The surface this antibody covers is largely helical, a patch of aromatic and aliphatic side chains bordered by polar residues and a highly charged N-terminal stretch. It belongs to a zinc-finger domain-containing protein from an Acidobacteriota bacterium.

Target sequence: MPDPKRRKDIKEKEFLGFAKSYLSEAFPNPQRNGCPRDSELTRMAEHPNETAHASVSQHLTRCSPCFNRYMELLAELKTRKAK

Starting Fv: VH: QVQLVQSGAEVKKPGSSVKVSCKASGGTFSSHAVSWVRQAPGQGLEWMGWILHYFRLANYAQKFQGRVIITADESSNTAYMELNSLKSEDTAVYYCAKEMFYVSFSHLAFFPGALDIWGQGTMVTVSS VL: DIVLTQTPLSLPVSLGDQASISCRSSQSVLHSDGNTLLHWYLQKPGQSPKLLIYKVSNRFSGVPDRFSGSGSGTDFTLKISRVEAEDLGVYFCSQADETGLTTFGAGTKLELK

Folding the sequences together gives this model.
Amino acid sequence: MPDPKRRKDIKEKEFLGFAKSYLSEAFPNPQRNGCPRDSELTRMAEHPNETAHASVSQHLTRCSPCFNRYMELLAELKTRKAK
Amino acid sequence: QVQLVQSGAEVKKPGSSVKVSCKASGGTFSSHAVSWVRQAPGQGLEWMGWILHYFRLANYAQKFQGRVIITADESSNTAYMELNSLKSEDTAVYYCAKEMFYVSFSHLAFFPGALDIWGQGTMVTVSS
Amino acid sequence: DIVLTQTPLSLPVSLGDQASISCRSSQSVLHSDGNTLLHWYLQKPGQSPKLLIYKVSNRFSGVPDRFSGSGSGTDFTLKISRVEAEDLGVYFCSQADETGLTTFGAGTKLELK
């Protein structure tokens, strides 16, 4: 049975990991309803404060394929900046 | 312990916009969700939306869809709420609040839970 | 949208009284994973709200044990076993759905007779 103290520790230490796991799987969206173009995801990843629209951001919290693509774009940006 | 400090009070004309800031001190927003909640004078609490600060992903109450933009600046550890096309009924105190997280036993859930730390509030007055 | 209805809207008490505040939802707030994200806040005059109870019955850190929460499905209760002066203010319930979209009850003002 889960330990309430252990659950609190997991939540505090591993939020990003839990969030990534959940968003990457919970919303398969097999009909691809409302999916933005790849160029919109790229723009959001590259220019988050200039191009972040409410609808694209909200869609990413409800569409795992789009969230996974967005995370790929963020990872590509981190690799470029490290060089 | 994390403390949330908001920008100062603002007086605005109808049709204009306001942008309220919320800076975390004594900790970081990067592993947290931040909600924005408003309270009109003498009235109850109204949730506006939340942002996953690290991912810069926001979700909004339907009432505010299209008028509110919630953003994050990770380098300054600051969240922002911008409300556009202001009306007199937008006169309220605007709060930012940090969310407690929960883990589901059947799913690893990240969903924002209870709002455990609140900013001091920012009064926005919209008057002609 | 899920509507939370609090009763009473105003609750006059004497210090030392037991108080009971109801929060009812327009539909079940039991999530598919068995969680219920039903929370209680206290807002004292001139202050920001403060968390009291999270997930129906869990007291937040520093909250006295005279506060207790209970309920399930659509029907939830906050109880204060012996009201103290520091407990006066407005109590709000809230719920979050599985995507984190949140609504608040209208509030219950706990005040002296």

All structures and outcomes here are computed predictions, with no experimental confirmation. Numbering runs sequentially along each chain, not by an antibody scheme. Each variant is built on the current lead, initially the starting Fv, and compared with it.

Q: Is the binder improved by VH Tyr54→Ala + VH Asn59→Tyr + VH Phe105→Tyr + VL Thr99→Trp?

A: It appears not; predicted binding is far worse. VH Tyr54 originally rests on target Leu16, VH Asn59 hydrogen-bonds to target Gln58, and VL Thr99 meets target Arg62. Alanine removes packing surface and the new rings may crowd polar sites, but the variant cannot be placed reliably enough to tell.

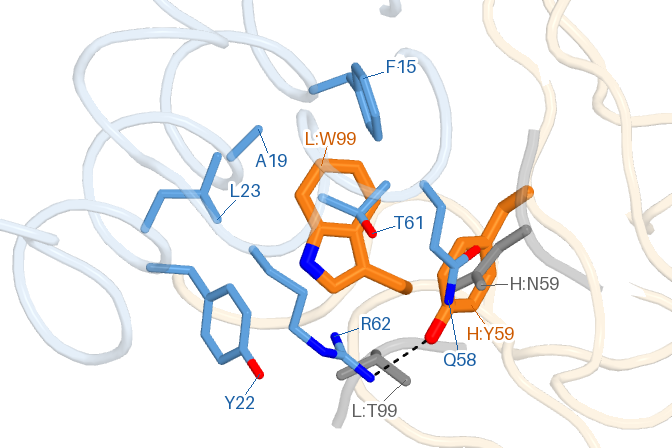
VL Thr99→Trp and VH Asn59→Tyr near target Gln58, Thr61 and Arg62, with old side chains gray, new ones orange and target residues blue. Only one of the repeated predictions is pictured each time, with dashes for its possible hydrogen bonds; some don't hold up in repeat predictions, and the text doesn't count them.

Q: Should VH Trp50→Asp + VH Phe55→His + VH Leu57→Gly + VH Phe105→Tyr bind worse than the current lead?

A: Yes, it is predicted to be far worse, with an uncertain binding position. In the lead, VH Phe55 and Leu57 cover the hydrophobic patch around target Phe67, while VH Trp50 lies against target Thr61. Smaller or more polar replacements probably cover this surface poorly.

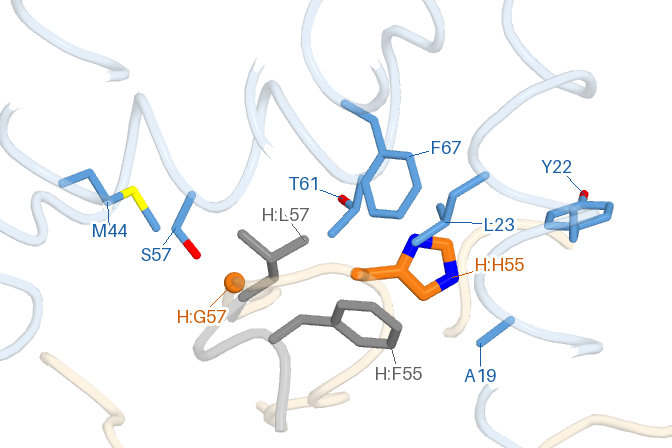
VH Phe55→His and Leu57→Gly, laid onto the lead's pose, near target Ala19, Thr61 and Phe67.

Q: Is binding gained or reduced with VH Phe55→His + VH Arg56→Lys + VH Asn59→Leu + VH Tyr102→Val?

A: Greatly reduced in the prediction, and no dependable complex emerges. Histidine may be too polar for target Leu16, Ala19, Phe67 and Met71, which surround VH Phe55. Leucine also lacks the amide that suits VH Asn59 to target Gln58.

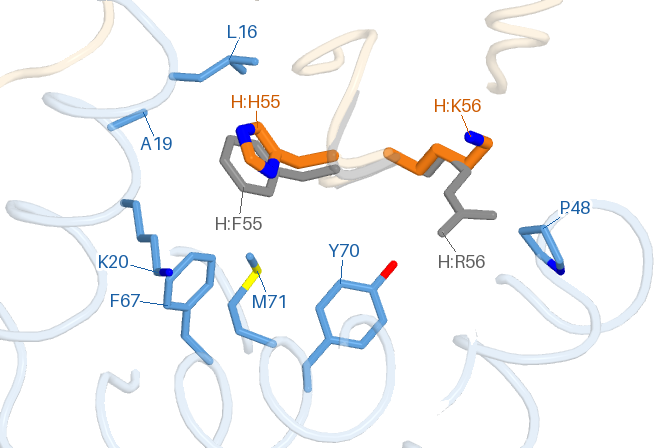
VH Phe55→His and Arg56→Lys, overlaid on the lead's pose, near target Leu16, Pro48 and Phe67.

Q: Does VH Phe55→Tyr + VH Ala58→Val + VL Leu101→Glu improve the binder?

A: It appears not; modelled binding falls sharply. The backbone of VH Ala58 hydrogen-bonds to target Ser57 and Gln58, a close approach that branched valine might disturb. VH Tyr55 would bring a hydroxyl into mostly nonpolar surroundings, though the new contacts are unresolved.

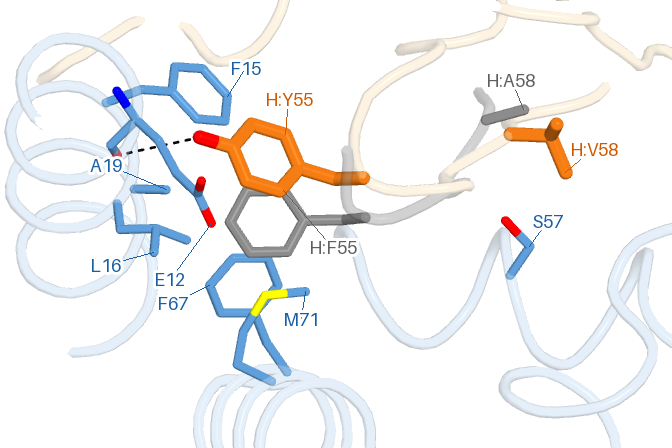
VH Phe55→Tyr and Ala58→Val with target Leu16, Ser57, Phe67 and Met71.

Q: Should we expect weaker binding from VH Tyr54→Thr + VH Asn59→Thr + VL Leu101→Tyr?

A: Yes, far weaker by prediction. The shorter threonines may fail to reach target Leu16 and Gln58, the partners of VH Tyr54 and Asn59. Without a trustworthy structure, that remains an inference.

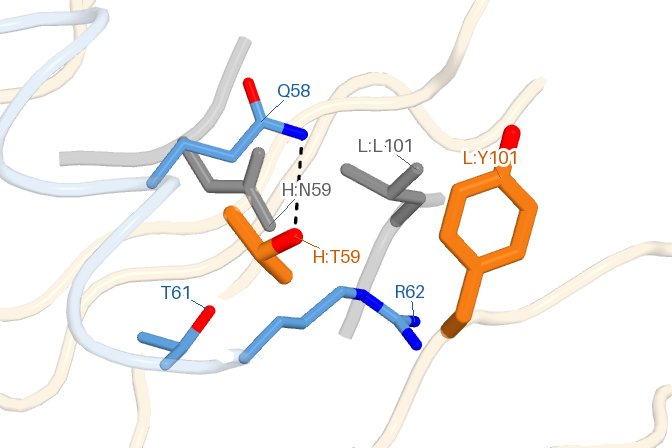
VH Asn59→Thr and VL Leu101→Tyr near target Gln58, Thr61 and Arg62.

Q: Is binding gained or reduced with VH Arg56→Gly + VH Tyr102→Thr + VH Phe105→Leu?

A: Predicted binding is much reduced. In the lead, VH Arg56 leans on target Pro48 and VH Phe105 on target Pro2, while VH Tyr102 has no consistent partner. Glycine removes a side chain and may loosen CDR-H2, but the resulting geometry is unclear.

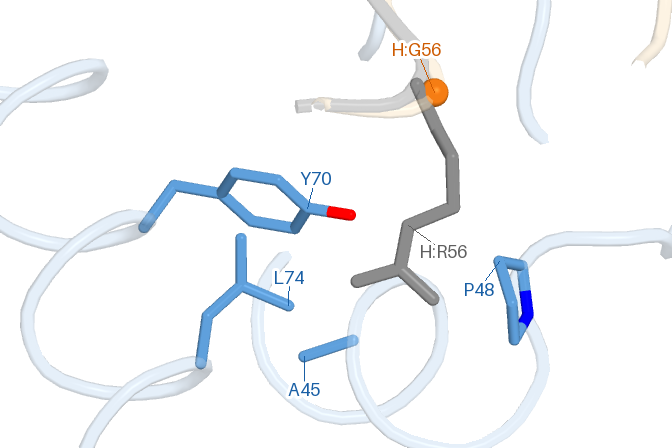
VH Arg56→Gly with target Ala45, Pro48, Tyr70 and Leu74.

Q: Is the binder improved by VH Ala58→Asn + VH Ala109→Met + VL Leu101→Gln?

A: It appears not; computed binding is far worse, with no convincing placement. VH Ala58 lies against target Ser57 and Gln58, where a larger residue may not fit. The other sites offer little explanation: VH Ala109 only grazes target Tyr22, and VL Leu101 makes no lasting contact.

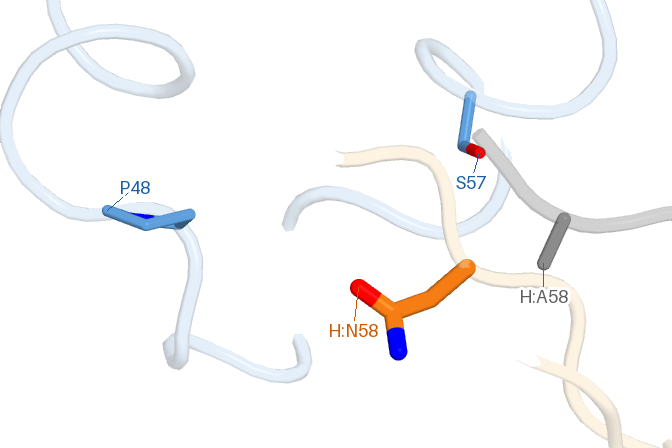
VH Ala58→Asn with target Pro48 and Ser57.

Q: Should VH Leu57→Arg + VH Tyr102→Asn + VH Phe105→Lys + VH Ala109→Val bind worse than the current lead?

A: Yes, the prediction is far worse. VH Leu57 nestles among target Leu60, Thr61, Phe67 and Tyr70. Burying arginine's charge there would probably be costly, although the variant's own arrangement is uncertain.

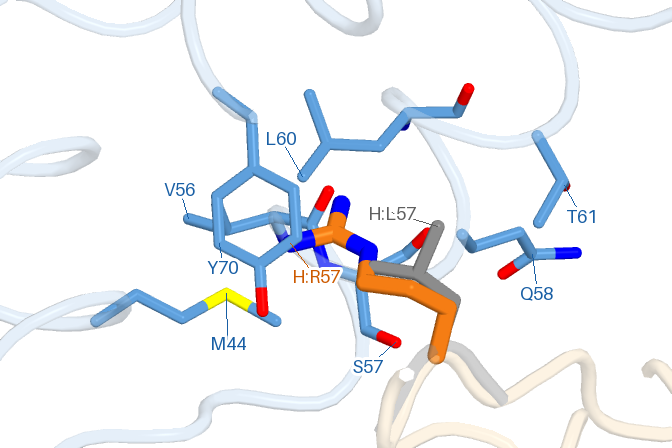
VH Leu57→Arg, laid onto the lead's pose, near target Leu60, Thr61 and Tyr70.

Q: Is binding gained or reduced with VH His32→Ile + VH Leu57→Ser + VH Val103→Trp + VH Phe111→Thr?

A: Heavily reduced, as modelled, and the complex is poorly defined. Serine would likely underfill the site of VH Leu57, and threonine removes the VH Phe111 ring that meets target Tyr22. Tryptophan may crowd target Lys11 and Phe18, the neighbours of VH Val103.

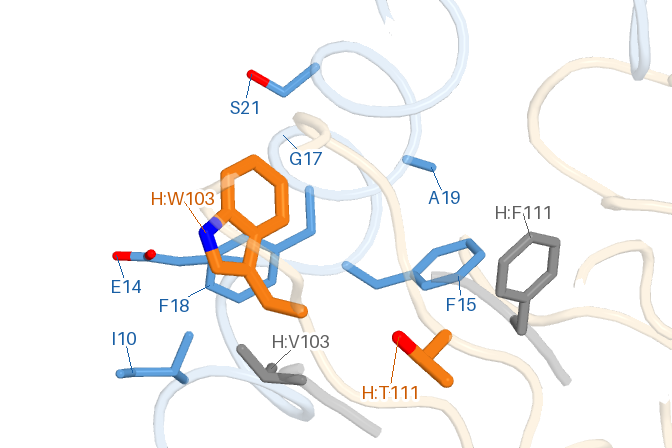
VH Val103→Trp and Phe111→Thr, overlaid on the lead's pose, near target Glu14, Phe15 and Phe18.

Q: Is the binder improved by VH Phe101→Val + VH Ala109→Leu + VH Phe110→Leu + VL Ser32→Arg?

A: It appears so; predicted binding improves, and this becomes the current lead. VH Val101 keeps target Phe15, exchanges Lys11 for Ile10, and hydrogen-bonds through its backbone to target Arg6. VH Leu110 retains target Phe15, Ala19, Tyr22 and Leu23 but gives up Phe18, while VH Leu109 has no regular partner. VL Arg32 adds a hydrogen bond to the backbone of target Ala26.

Nearby, VH Met100 and Tyr102 now meet target Arg6, and the tyrosine bonds to target Asp3. Smaller hydrophobic residues may let CDR-H3 settle against the target's N-terminal stretch, though no single replacement can be credited.

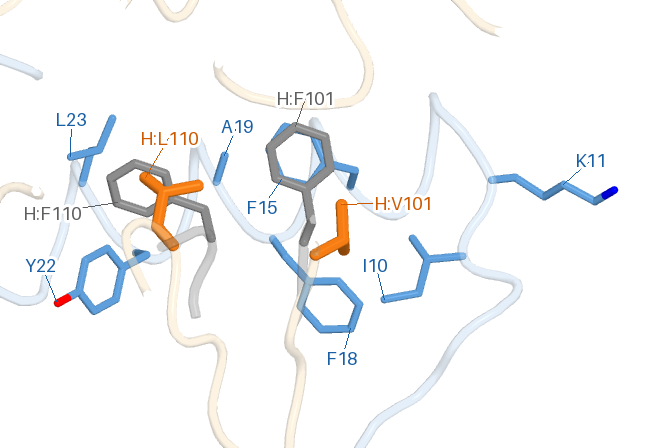
VH Phe110→Leu and Phe101→Val with target Ile10, Phe15, Phe18 and Tyr22.

Q: Should we expect weaker binding from VH Phe55→Met + VH Arg56→Ser + VH Ala58→Gly?

A: Yes, it is predicted to be weaker. VH Met55 holds target Phe67 and Met71 but loses the ring's contacts with Leu16, Ala19 and Lys20. VH Ser56 keeps target Pro48 while losing Leu74 and a hydrogen bond to the Ala45 backbone. VH Gly58 preserves the backbone bond to target Ser57, but VH Tyr102 releases target Asp3 and Arg6. Thinner packing is a plausible cause.

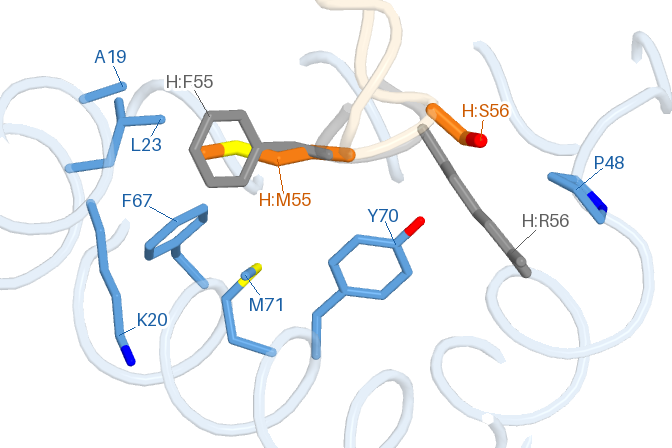
VH Phe55→Met and Arg56→Ser with target Ala19, Pro48, Phe67 and Met71.

Q: Is binding gained or reduced with VH Phe55→Met + VH Leu110→Trp + VL Thr99→Ala?

A: Greatly reduced in the prediction. Methionine again misses target Leu16 and Lys20, suggesting that it cannot span the patch as a ring does. VH Trp110 gains target Phe18 but loses Ala19 and Leu23, and VL Ala99 touches target Phe27 instead of Arg62. VH Met100 and Tyr102 also lose their hold on the target's N-terminal stretch.

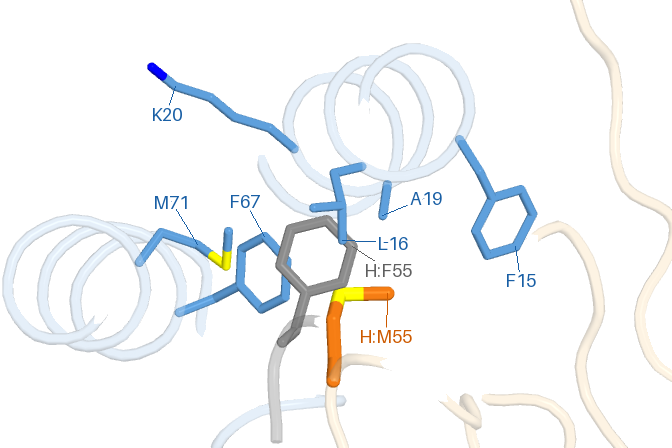
VH Phe55→Met with target Leu16, Lys20, Phe67 and Met71.

Q: Does VH Arg56→Tyr + VH Val103→Arg + VL Thr99→Leu improve the binder?

A: It appears so; modelled binding is better, and all three replacements join the current lead. VH Arg103 trades valine's packing against target Arg7, Ile10 and Phe18 for a salt bridge with target Glu14. VL Leu99 keeps target Arg62 and reaches Phe27, a natural partner for leucine. VH Tyr56 retains target Pro48 but loses Ala45 and Leu74.

Elsewhere, VH Asn59 gains a hydrogen bond to target Thr61, while VH Tyr102 loses its bond to target Asp3. Together, the gains seem to outweigh the losses.

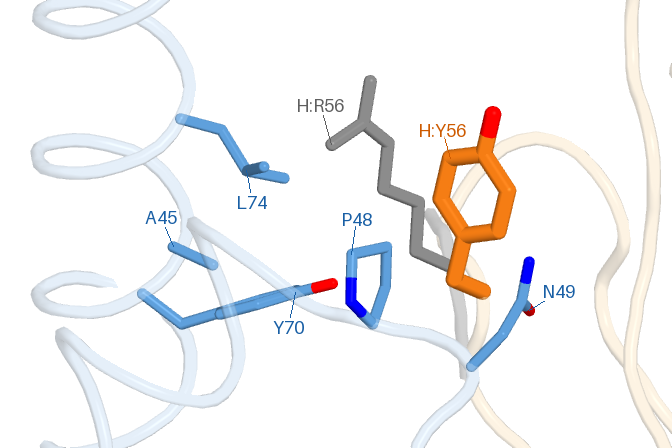
VH Arg56→Tyr with target Ala45, Pro48, Asn49 and Leu74.

Q: Should VH Thr28→Ser + VH Phe55→Trp + VH Phe105→Asp + VL Asn35→Asp bind worse than the current lead?

A: No, it is predicted to bind better, and it takes over as the current lead. VH Trp55 keeps phenylalanine's partners, including the backbone bond to target Tyr70, and may cover them more fully. VH Asp105 forms a salt bridge with target Arg7, where the lead's phenylalanine has no stable contact. VH Ser28 hydrogen-bonds to target Glu12, which threonine only brushes.

VL Asp35, like the asparagine before it, has no steady partner, and VH Leu110 loses target Tyr22. The individual contributions cannot be separated.

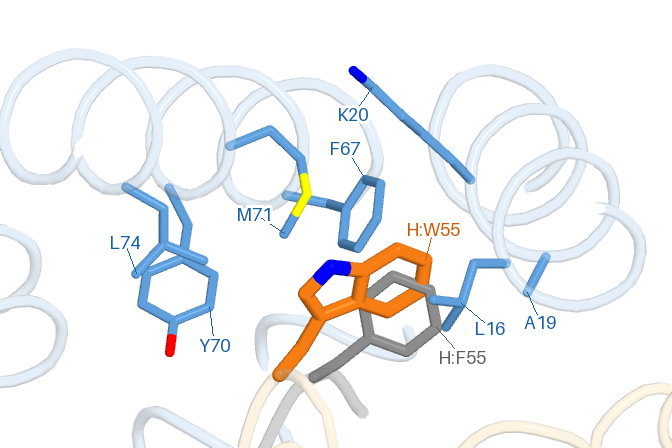
VH Phe55→Trp with target Leu16, Ala19, Phe67, Tyr70 and Met71.

Q: Is binding gained or reduced with VH Tyr56→His + VL Arg59→Lys + VL Leu99→Gln + VL Leu101→Met?

A: Predicted binding is reduced. VH His56 keeps target Pro48 and adds hydrogen bonds to target Asn49 and Ser57, while VL Gln99 keeps target Phe27 and bonds to Arg62. The other two sites make at most glancing contact. However, VH Asn59 loses its bond to target Thr61, and VH Thr71 and Arg103 lose packing against target Asn49 and Arg7. These mixed changes do not clearly explain the decline.

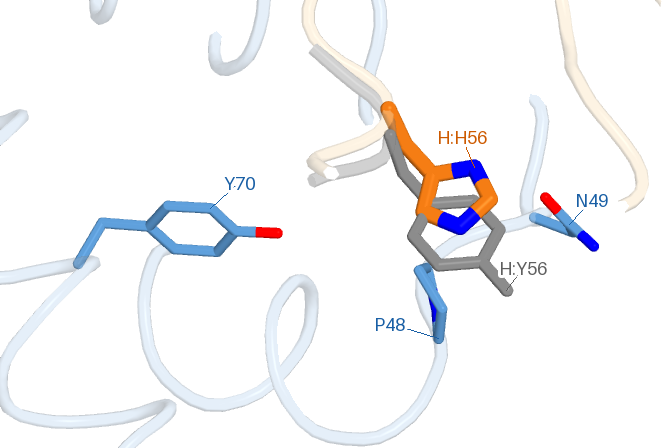
VH Tyr56→His with target Pro48, Asn49 and Tyr70.

The best design overall carries VH Thr28→Ser + Phe55→Trp + Arg56→Tyr + Phe101→Val + Val103→Arg + Phe105→Asp + Ala109→Leu + Phe110→Leu, together with VL Ser32→Arg + Asn35→Asp + Thr99→Leu. Its interface is confidently modelled, and it is predicted to bind far better than the start.

Final Fv: VH: QVQLVQSGAEVKKPGSSVKVSCKASGGSFSSHAVSWVRQAPGQGLEWMGWILHYWYLANYAQKFQGRVIITADESSNTAYMELNSLKSEDTAVYYCAKEMVYRSDSHLLLFPGALDIWGQGTMVTVSS VL: DIVLTQTPLSLPVSLGDQASISCRSSQSVLHRDGDTLLHWYLQKPGQSPKLLIYKVSNRFSGVPDRFSGSGSGTDFTLKISRVEAEDLGVYFCSQADELGLTTFGAGTKLELK

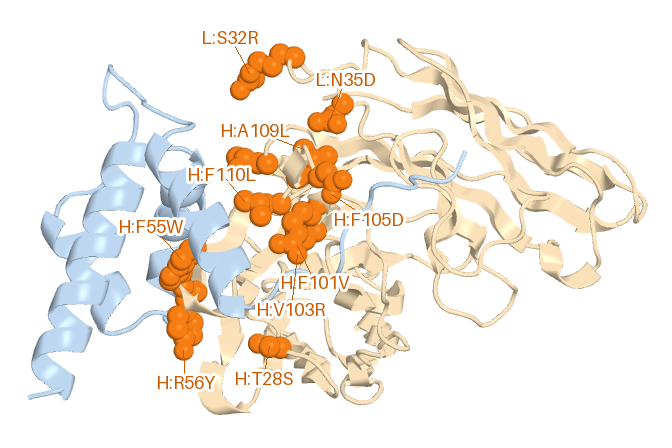
The final complex, with the target pale blue, the binder pale orange and side chains that differ from the start as orange spheres.

The predictions favor a hydrophobic CDR-H2 core: tryptophan or phenylalanine at VH 55, spanning target Leu16 and Phe67, and leucine at VH 57 against target Leu60 and Tyr70. Beside these, they favor keeping VH Tyr54 on target Leu16, small VH Ala58 for backbone hydrogen bonds, and polar VH Asn59 near target Thr61.

In CDR-H3, they favor aliphatic residues at VH 101 and 110 around target Phe15, with VH Tyr102 facing the N-terminal stretch. At the edges, they favor complementary charges, VH Arg103 for target Glu14 and VH Asp105 for target Arg7, along with leucine at VL 99 against target Phe27.

Because replacements always come in groups, the cautions are tentative. The predictions disfavor variants with histidine, tyrosine or methionine at VH 55, tiny or charged residues at VH 57, or tryptophan at VH 110, as well as those that disturb VH Ala58 and Asn59.